User: The target is a DUF3862 domain-containing protein from Gammaproteobacteria, and the binder is an antibody Fv.

Target sequence: MKFKNVLFMLSAIMLLSACSKLTKDNYQQLEVGMSEGEVKAILGSADNCSQNIGTLTCVWGDEESKHIKVRFIADAAITFSNNGL

Starting binder: VH: QVQLVQSGAEVKKPGASVKVSCKASGYSSAPSFINWMRQAPGQGLEWMGWIRVYRGVTTYADKFQGRVTFTLDTSISTAYMELSRLRSDDTAVYYCARTEFYYSDGPSIKTIWGQGTLVTVSS VL: DVVMTQSPLSLPVTLGQPASISCRSSQSFLKSYRSTYIHWYLQKPGQSPQLLIYLLSNRASGVPDRFSGSGSGTDFTLKISRVEAEDVGVYYCMQIVEKPYTFGQGTKLEIK

Here is the predicted structure of the unmutated complex.
């Protein structure tokens, strides 16, 4: 078994595990006012986060396909959206 | 449009407890927190913690952990702060402040303060 | 705990002149994604504090554009381009980057 093939399979498994938290059930657990830590307890670590003028926007998944997006002000979730769940 | 009206001044002895109320009037559906601050006479502001209006999840400053409790009674739009085992250095004006979060025309916040409640702790 | 140190503590200003208030944190916020989580409050004589600037540089509703906030890292500044009589009071900076949230000790602005 080639080492490179094992490493690729492990990488694919890790990506699948991250995507498995992108579910309607998990999205429905999100509530206005949740802290970033509370959202991460449901969805895991965000795939990316960006700041813009006192807001934090975090994305789980791929913004161009299956994803959950949460916007925070002062450590409070104010909006949620999703696609492809 | 939201206004906060706090309960009246109180005089307490050391070792007692005090419960300050903070009643909201007016309507807002915006996500919000109730902060509690205090200000000793002639001194600056001190943050005690906050409570999320939705679900009532609390955060306390470490200094007050174990002595302070924040609660909500949503049926009468009232937040409460209870401070126990009072000491003379707990003499202060206690404030509630409601922070509301808005997003529709870009993210913003609005903060409304109650008028303050003087709590005097003396033997 | 993050200590916020204001300077000056007393600020007498001639009406119509600019004023500047400094707020320095005991820790740098440069690596925090909450690095802009600084508020400024004004407490006018005999009143509750009111929000002036939120999240570093945003004016609260009804606050005139002569007020501005800026800064980064450890150094934060509130500027008043032209002081008016209604600006009298005590100014507080507040950090909401790390718990417990903390205020500066206050800057008393007076008209001389």

What is the site like?

Advisor: It combines a hydrophobic patch around I73, A76 and I78 with acidic E31, E36, E38 and D75 and basic R71. Every structure and binding effect described here comes from computation, not experiment. Binder residues carry HC or LC for heavy or light chain, unprefixed residues are the target's, and numbering is sequential along each chain.

User: How would you describe the impact on binding of HC Y to D at position 103 with LC K to Q at position 31?

Advisor: HC Y103 hydrogen-bonds to R71 and lies against R71 and I78; LC K31 has no stable contact. Positive, most likely, so this variant becomes the reference, the base for further edits. HC D103 forms a salt bridge with R71, hydrogen-bonds to T79 and touches I73. Charge pairing probably helps, though neither edit is tested alone.

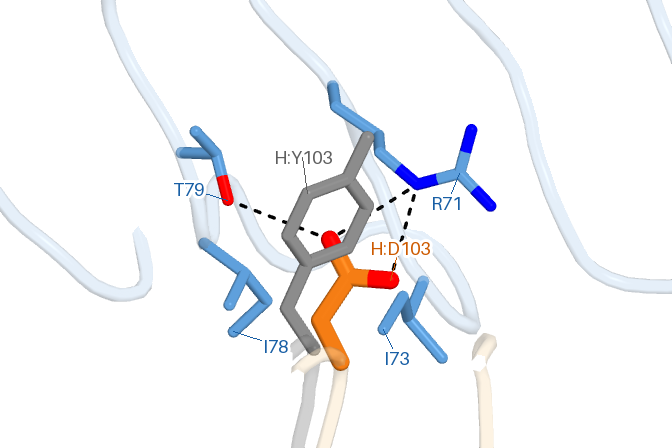
HC Y to D at position 103, old side chain gray and new orange, with target R71, I73, I78 and T79 blue. These views use one predicted model apiece and draw its polar contacts as dashes; a bond that most other predictions lack is treated as absent in the text.

User: Does HC P to Y at position 31, with LC S to L at position 57, favour binding or disfavour it?

Advisor: HC P31 rests on V32 and I78, while LC S57 grazes I53. The prediction disfavours it. HC Y31 keeps only V32, and LC L57 makes no lasting contact. Compact proline may fit this hydrophobic spot better.

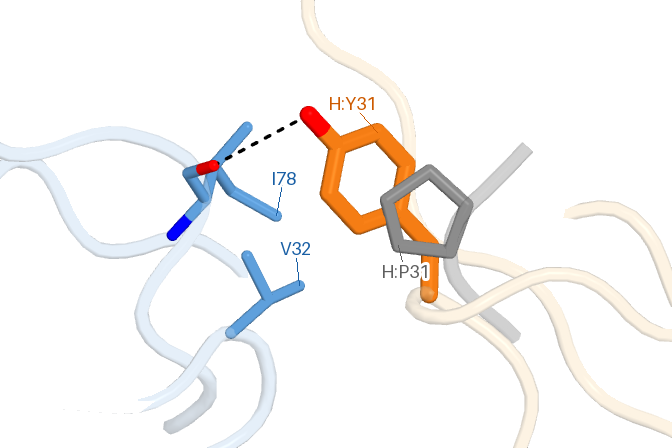
HC P to Y at position 31, beside V32 and I78.

User: Estimate whether HC Y to T at position 54, with LC S to Y at position 57, improves, impairs, or maintains binding.

Advisor: HC Y54 brushes E31 and V32, as LC S57 does I53. Likely impairs. HC T54 hydrogen-bonds to E31 and LC Y57 leans on I53, but LC Y33 loses its bond to D75. The contacts give no clear explanation.

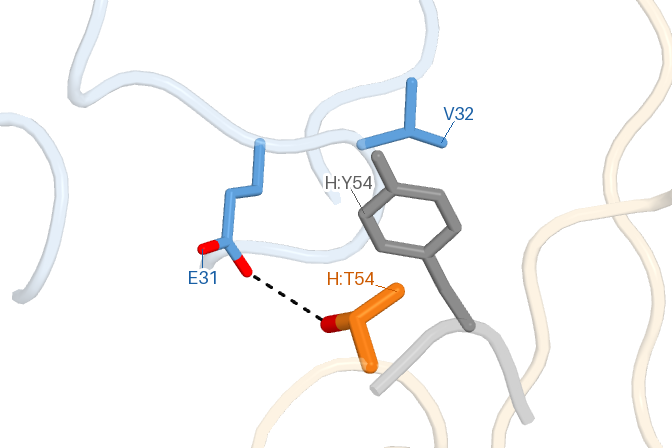
HC Y to T at position 54, near E31 and V32.

User: What verdict would you give HC F to Y at position 101 with HC D to T at position 103?

Advisor: HC F101 covers I73, A76 and I78; HC D103 engages R71, I73 and T79. Unfavourable; predicted binding goes down. HC Y101 covers the same patch, but HC T103 touches only I78, making the lost salt bridge the likelier cause.

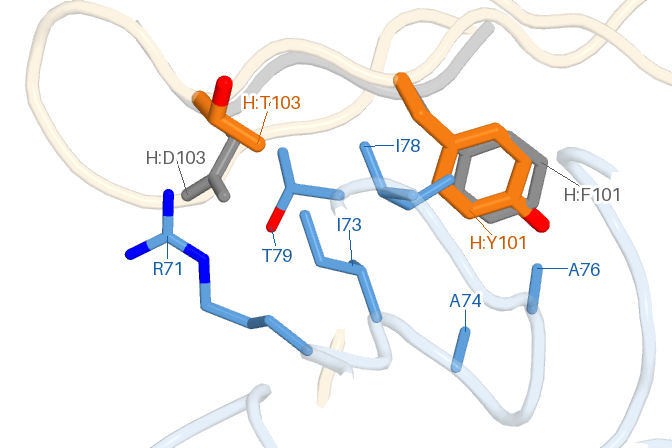
HC F to Y at position 101 and D to T at position 103, with R71, I73, A76 and I78.

User: Evaluate HC D to E at position 103, with LC L to I at position 56, against the reference.

Advisor: HC D103 pairs with R71, and LC L56 skims I53. The variant probably underperforms by a wide margin. No reliable binding pose emerges. Glutamate keeps the charge, so its extra length may be the problem, although the LC edit could contribute.

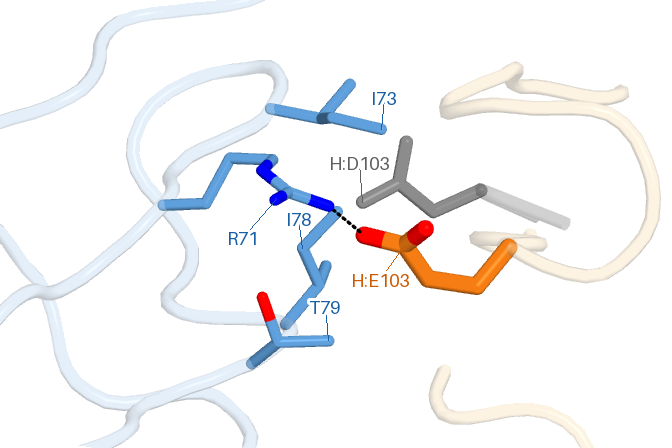
HC D to E at position 103, with R71, I73, I78 and T79.

User: How would you describe the impact of HC P to F at position 107 with LC Y to D at position 33?

Advisor: HC P107 sits against T55 and I73; LC Y33 hydrogen-bonds to E36 and D75 and touches L56. Strongly negative, most likely. The binder cannot be placed with confidence. Phenylalanine may crowd the interface, and aspartate may repel the nearby acids.

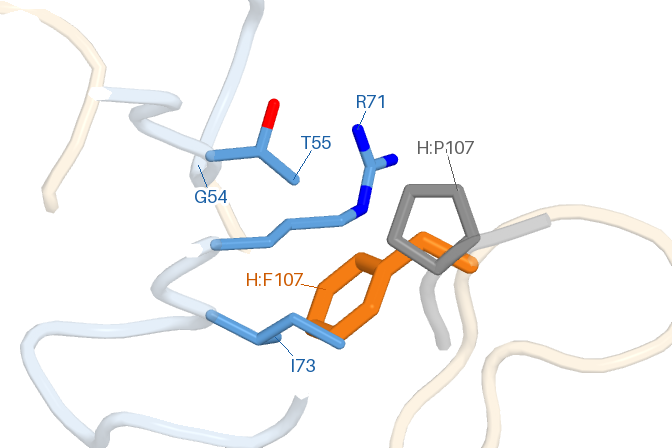
HC P to F at position 107, overlaid on the earlier pose, with G54, T55, R71 and I73.

User: Does HC R to G at position 55, with LC E to Q at position 98, favour binding or disfavour it?

Advisor: HC R55 forms a salt bridge with E31; LC E98 has no steady partner. Disfavours it, as modelled. HC G55 hardly reaches E31. HC R52 picks up that acid but loses its bond to the G33 backbone, apparently an incomplete replacement.

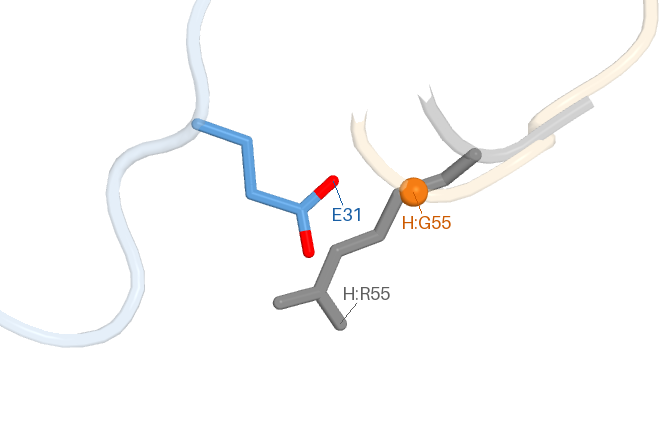
HC R to G at position 55, beside E31.

User: Estimate the effect on binding of HC P to Y at position 107 with LC L to N at position 55.

Advisor: HC P107 meets T55 and I73, and LC L55 meets G54 and A74. Likely impairs it severely. The pose is too uncertain for reading contacts. Both aromatic replacements of HC P107 fare badly, suggesting limited room or a need for rigidity, though each has a companion edit.

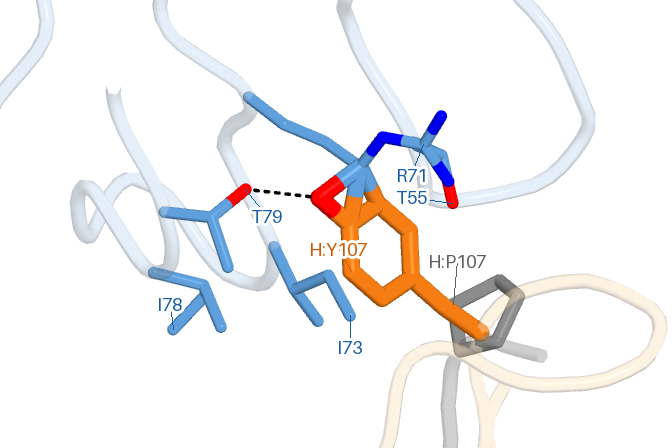
HC P to Y at position 107, near T55, R71 and I73.

User: What verdict would you give HC P to S at position 31 with LC S to A at position 57?

Advisor: HC P31 contacts V32 and I78; LC S57 just reaches I53. Unfavourable; expected binding drops. HC S31 only grazes V32 and G33, and LC A57 has no stable contact. Small, polar serine probably gives up useful hydrophobic packing.

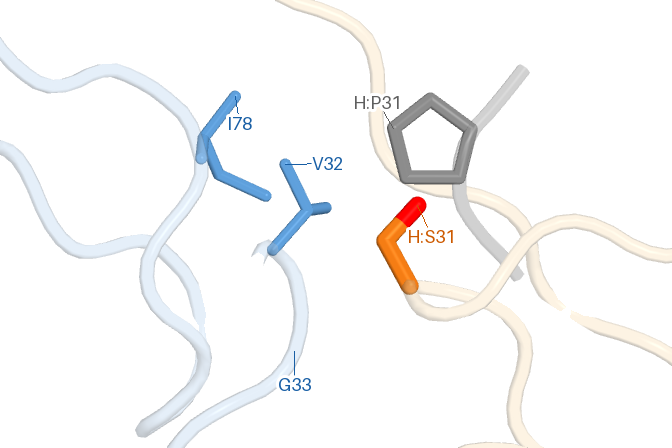
HC P to S at position 31, with V32, G33 and I78.

User: Evaluate HC F to R at position 33 with LC V to L at position 97.

Advisor: HC F33 lies against G33 and A76; LC V97 has no regular contact. It probably matches the reference, which stays unchanged. HC R33 keeps A76 and hydrogen-bonds to the G33 and D75 backbones. HC R52 loses its G33 bond and LC Y33 loses E36, so gains and losses may cancel.

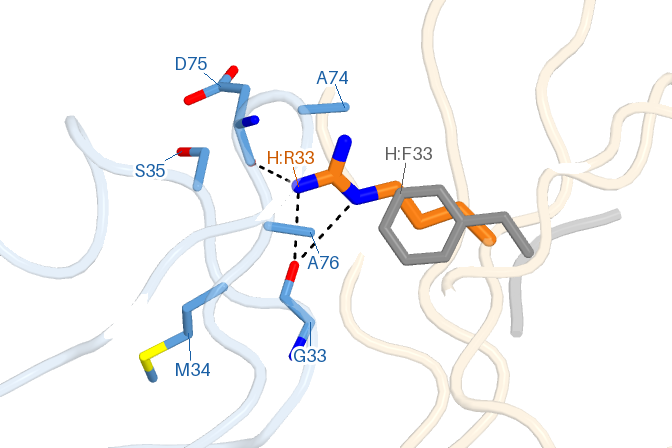
HC F to R at position 33, with G33, D75 and A76.

User: How would you describe the impact of HC Y to L at position 102 with LC Y to R at position 37?

Advisor: HC Y102 brushes I73; LC Y37 spans G54, A74 and D75, bonding to the D75 backbone. Negative, most likely. HC L102 still brushes I73. LC R37 forms salt bridges with E36 and D75, but LC R34 loses D75. Redistributed charge pairs may not repay the lost ring packing.

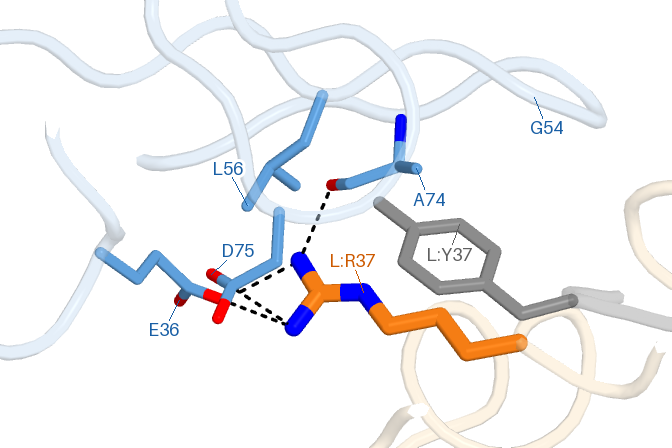
LC Y to R at position 37, with E36, G54, A74 and D75.

User: Does HC R to W at position 52, with HC I to Y at position 109, favour binding or disfavour it?

Advisor: HC R52 pairs with E38 and bonds to the G33 backbone; HC I109 touches I73. The prediction heavily disfavours it, offering no dependable pose. Tryptophan cannot replace the salt bridge, and either ring may be too bulky.

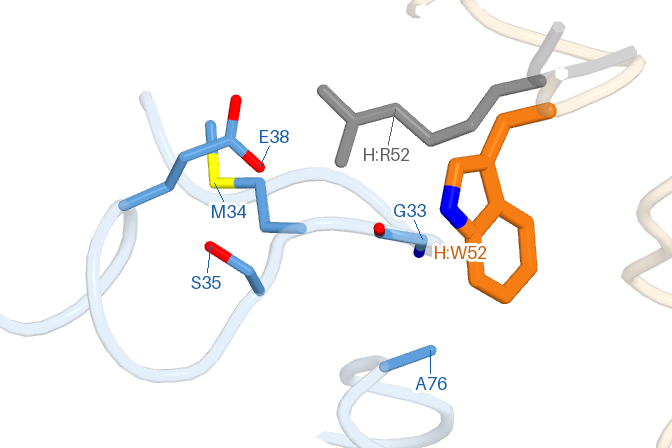
HC R to W at position 52, near G33, M34 and E38.

User: Estimate the effect on binding of HC F to Y at position 101 with HC T to V at position 111.

Advisor: HC F101 rests on I73, A76 and I78; HC T111 has no consistent contact. Likely improves it, and this variant becomes the reference. HC Y101 covers I73, A74 and A76, while HC V111 still lacks a partner. The contacts leave the gain unexplained; the loop may settle differently.

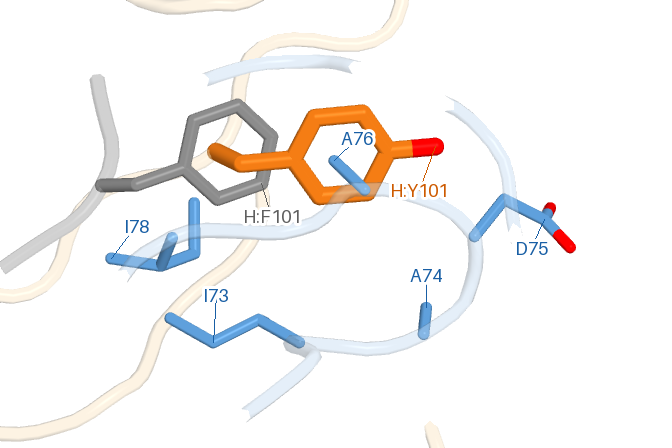
HC F to Y at position 101, with I73, A74, A76 and I78.

User: What verdict would you give LC Y to M at position 33 with LC Y to L at position 37?

Advisor: LC Y33 now touches C49 and L56, and LC Y37 touches A74. Very unfavourable; predicted binding falls sharply. LC M33 shifts to T55, its backbone bonding to Q51, while LC L37 keeps A74. This surface may need tyrosine's broad ring at one or both positions.

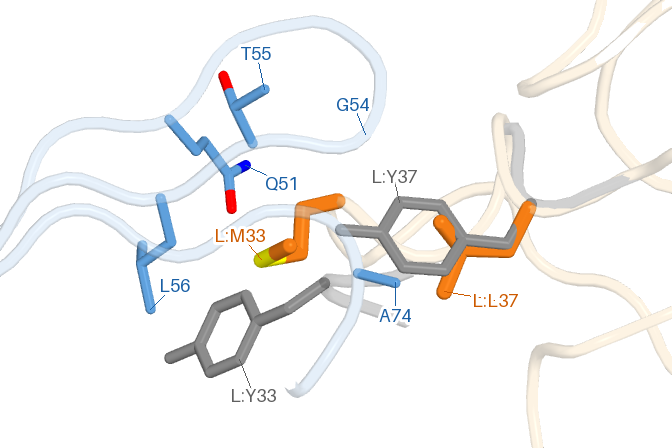
LC Y to M at position 33 and Y to L at position 37, near Q51, T55, L56 and A74, with the old binder overlaid on the new pose.

User: Evaluate HC Y to F at position 101 with LC R to A at position 34.

Advisor: HC Y101 covers I73, A74 and A76; LC R34 forms salt bridges with E36 and D75. It probably falls far below the reference. HC F101 returns to I73, A76 and I78, while LC A34 merely skims Q51. Losing both bridges plausibly matters, though the reversal may add to the cost.

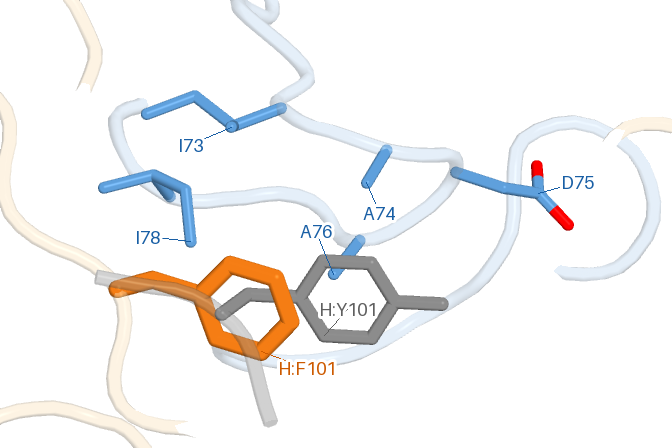
HC Y to F at position 101, with I73, A74, A76 and I78.

User: How would you describe the impact of HC F to R at position 33 with HC V to T at position 57?

Advisor: HC F33 now meets S35, D75 and A76, and HC V57 meets E38. Positive, most likely, so both edits join the reference. HC R33 again bonds to the G33 and D75 backbones, while HC T57 hydrogen-bonds to E31 and HC T59 to E38. The earlier variant with this arginine is neutral, so the gain may depend on threonine or the intervening edits.

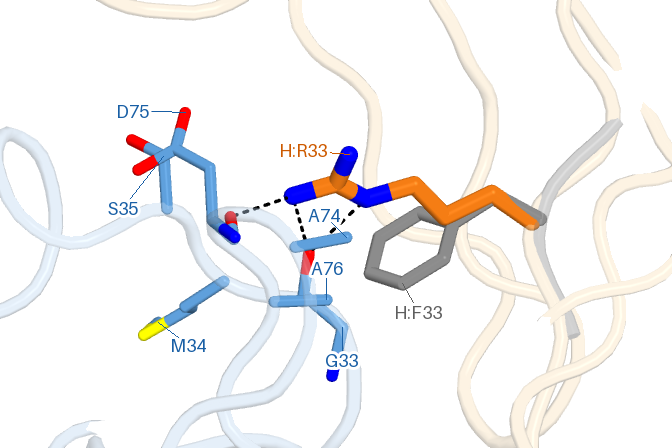
HC F to R at position 33, near G33, S35, D75 and A76, with the old binder overlaid on the new pose.

User: Does HC R to Q at position 33, with LC S to Q at position 32, favour binding or disfavour it?

Advisor: HC R33 links the G33 and D75 backbones; LC S32 grazes Q51. Strongly disfavours it, by prediction. No trustworthy pose results. Shorter, uncharged glutamine may fail to span those backbones, though the LC edit could also hurt.

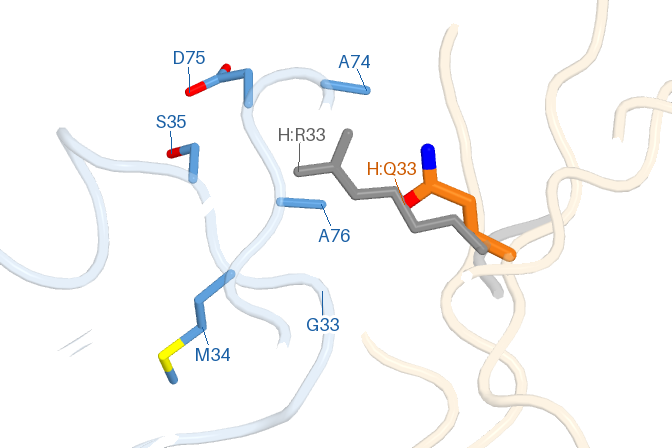
HC R to Q at position 33, with G33, D75 and A76.

User: Estimate the effect on binding of HC P to V at position 31 with HC R to Y at position 33.

Advisor: HC P31 touches V32 and I78; HC R33 bonds to G33 and D75. Likely impairs it greatly. HC V31 trades I78 for G33, HC Y33 keeps the D75 bond but loses G33, and HC T57 leaves E31. A disrupted hydrogen-bond network and altered packing may share the blame.

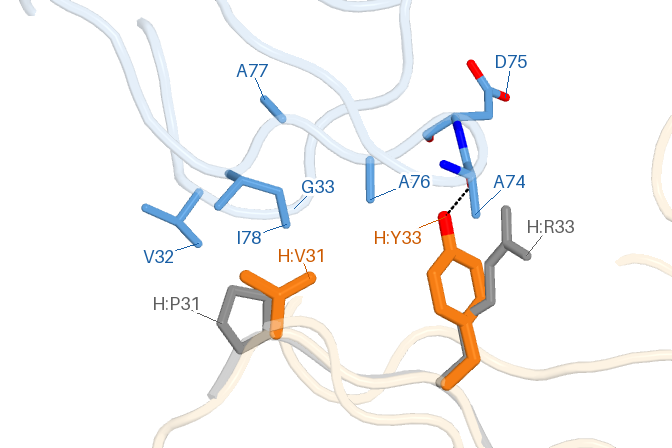
HC R to Y at position 33 and P to V at position 31, near V32, G33, D75 and I78, with the old binder overlaid on the new pose.

User: Which design is best overall?

Advisor: The one carrying HC R33, T57, Y101, D103 and V111 with LC Q31. It is predicted to bind far better than the start, with a confidently modelled interface.

Final sequence: VH: QVQLVQSGAEVKKPGASVKVSCKASGYSSAPSRINWMRQAPGQGLEWMGWIRVYRGTTTYADKFQGRVTFTLDTSISTAYMELSRLRSDDTAVYYCARTEYYDSDGPSIKVIWGQGTLVTVSS VL: DVVMTQSPLSLPVTLGQPASISCRSSQSFLQSYRSTYIHWYLQKPGQSPQLLIYLLSNRASGVPDRFSGSGSGTDFTLKISRVEAEDVGVYYCMQIVEKPYTFGQGTKLEIK

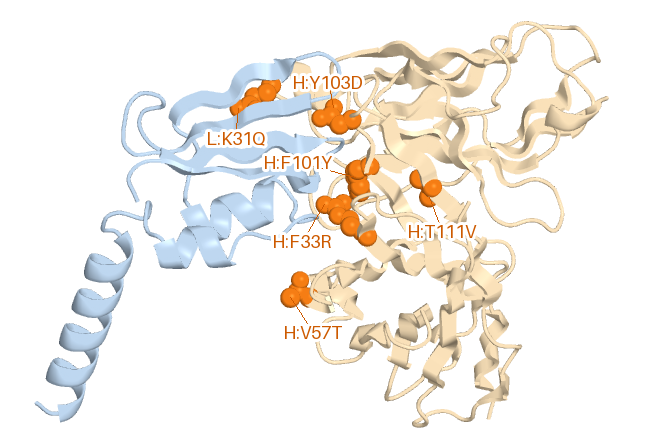
The whole final complex, target pale blue and binder pale orange, with side chains that differ from the start as orange spheres.

User: What does this target want from a binder?

Advisor: The predictions favour hydrophobic packing surrounded by matched polar groups. HC Y101 lays a ring over I73, A76 and I78, flanked by compact HC P31 and HC P107, while a short acid, HC D103, pairs with R71. Long, cationic HC R33 links the G33 and D75 backbones.

The target's acids suit positive charges and hydroxyls: HC R52, HC R55, HC T57 and HC T59 around E31 and E38, and LC R34, LC Y33 and LC Y37 around E36.

Because edits come in pairs, individual roles remain inferences. Still, the predictions argue against aromatics at HC position 107, lengthening or neutralising HC D103, replacing HC P31, and removing the interface arginines or those LC tyrosines.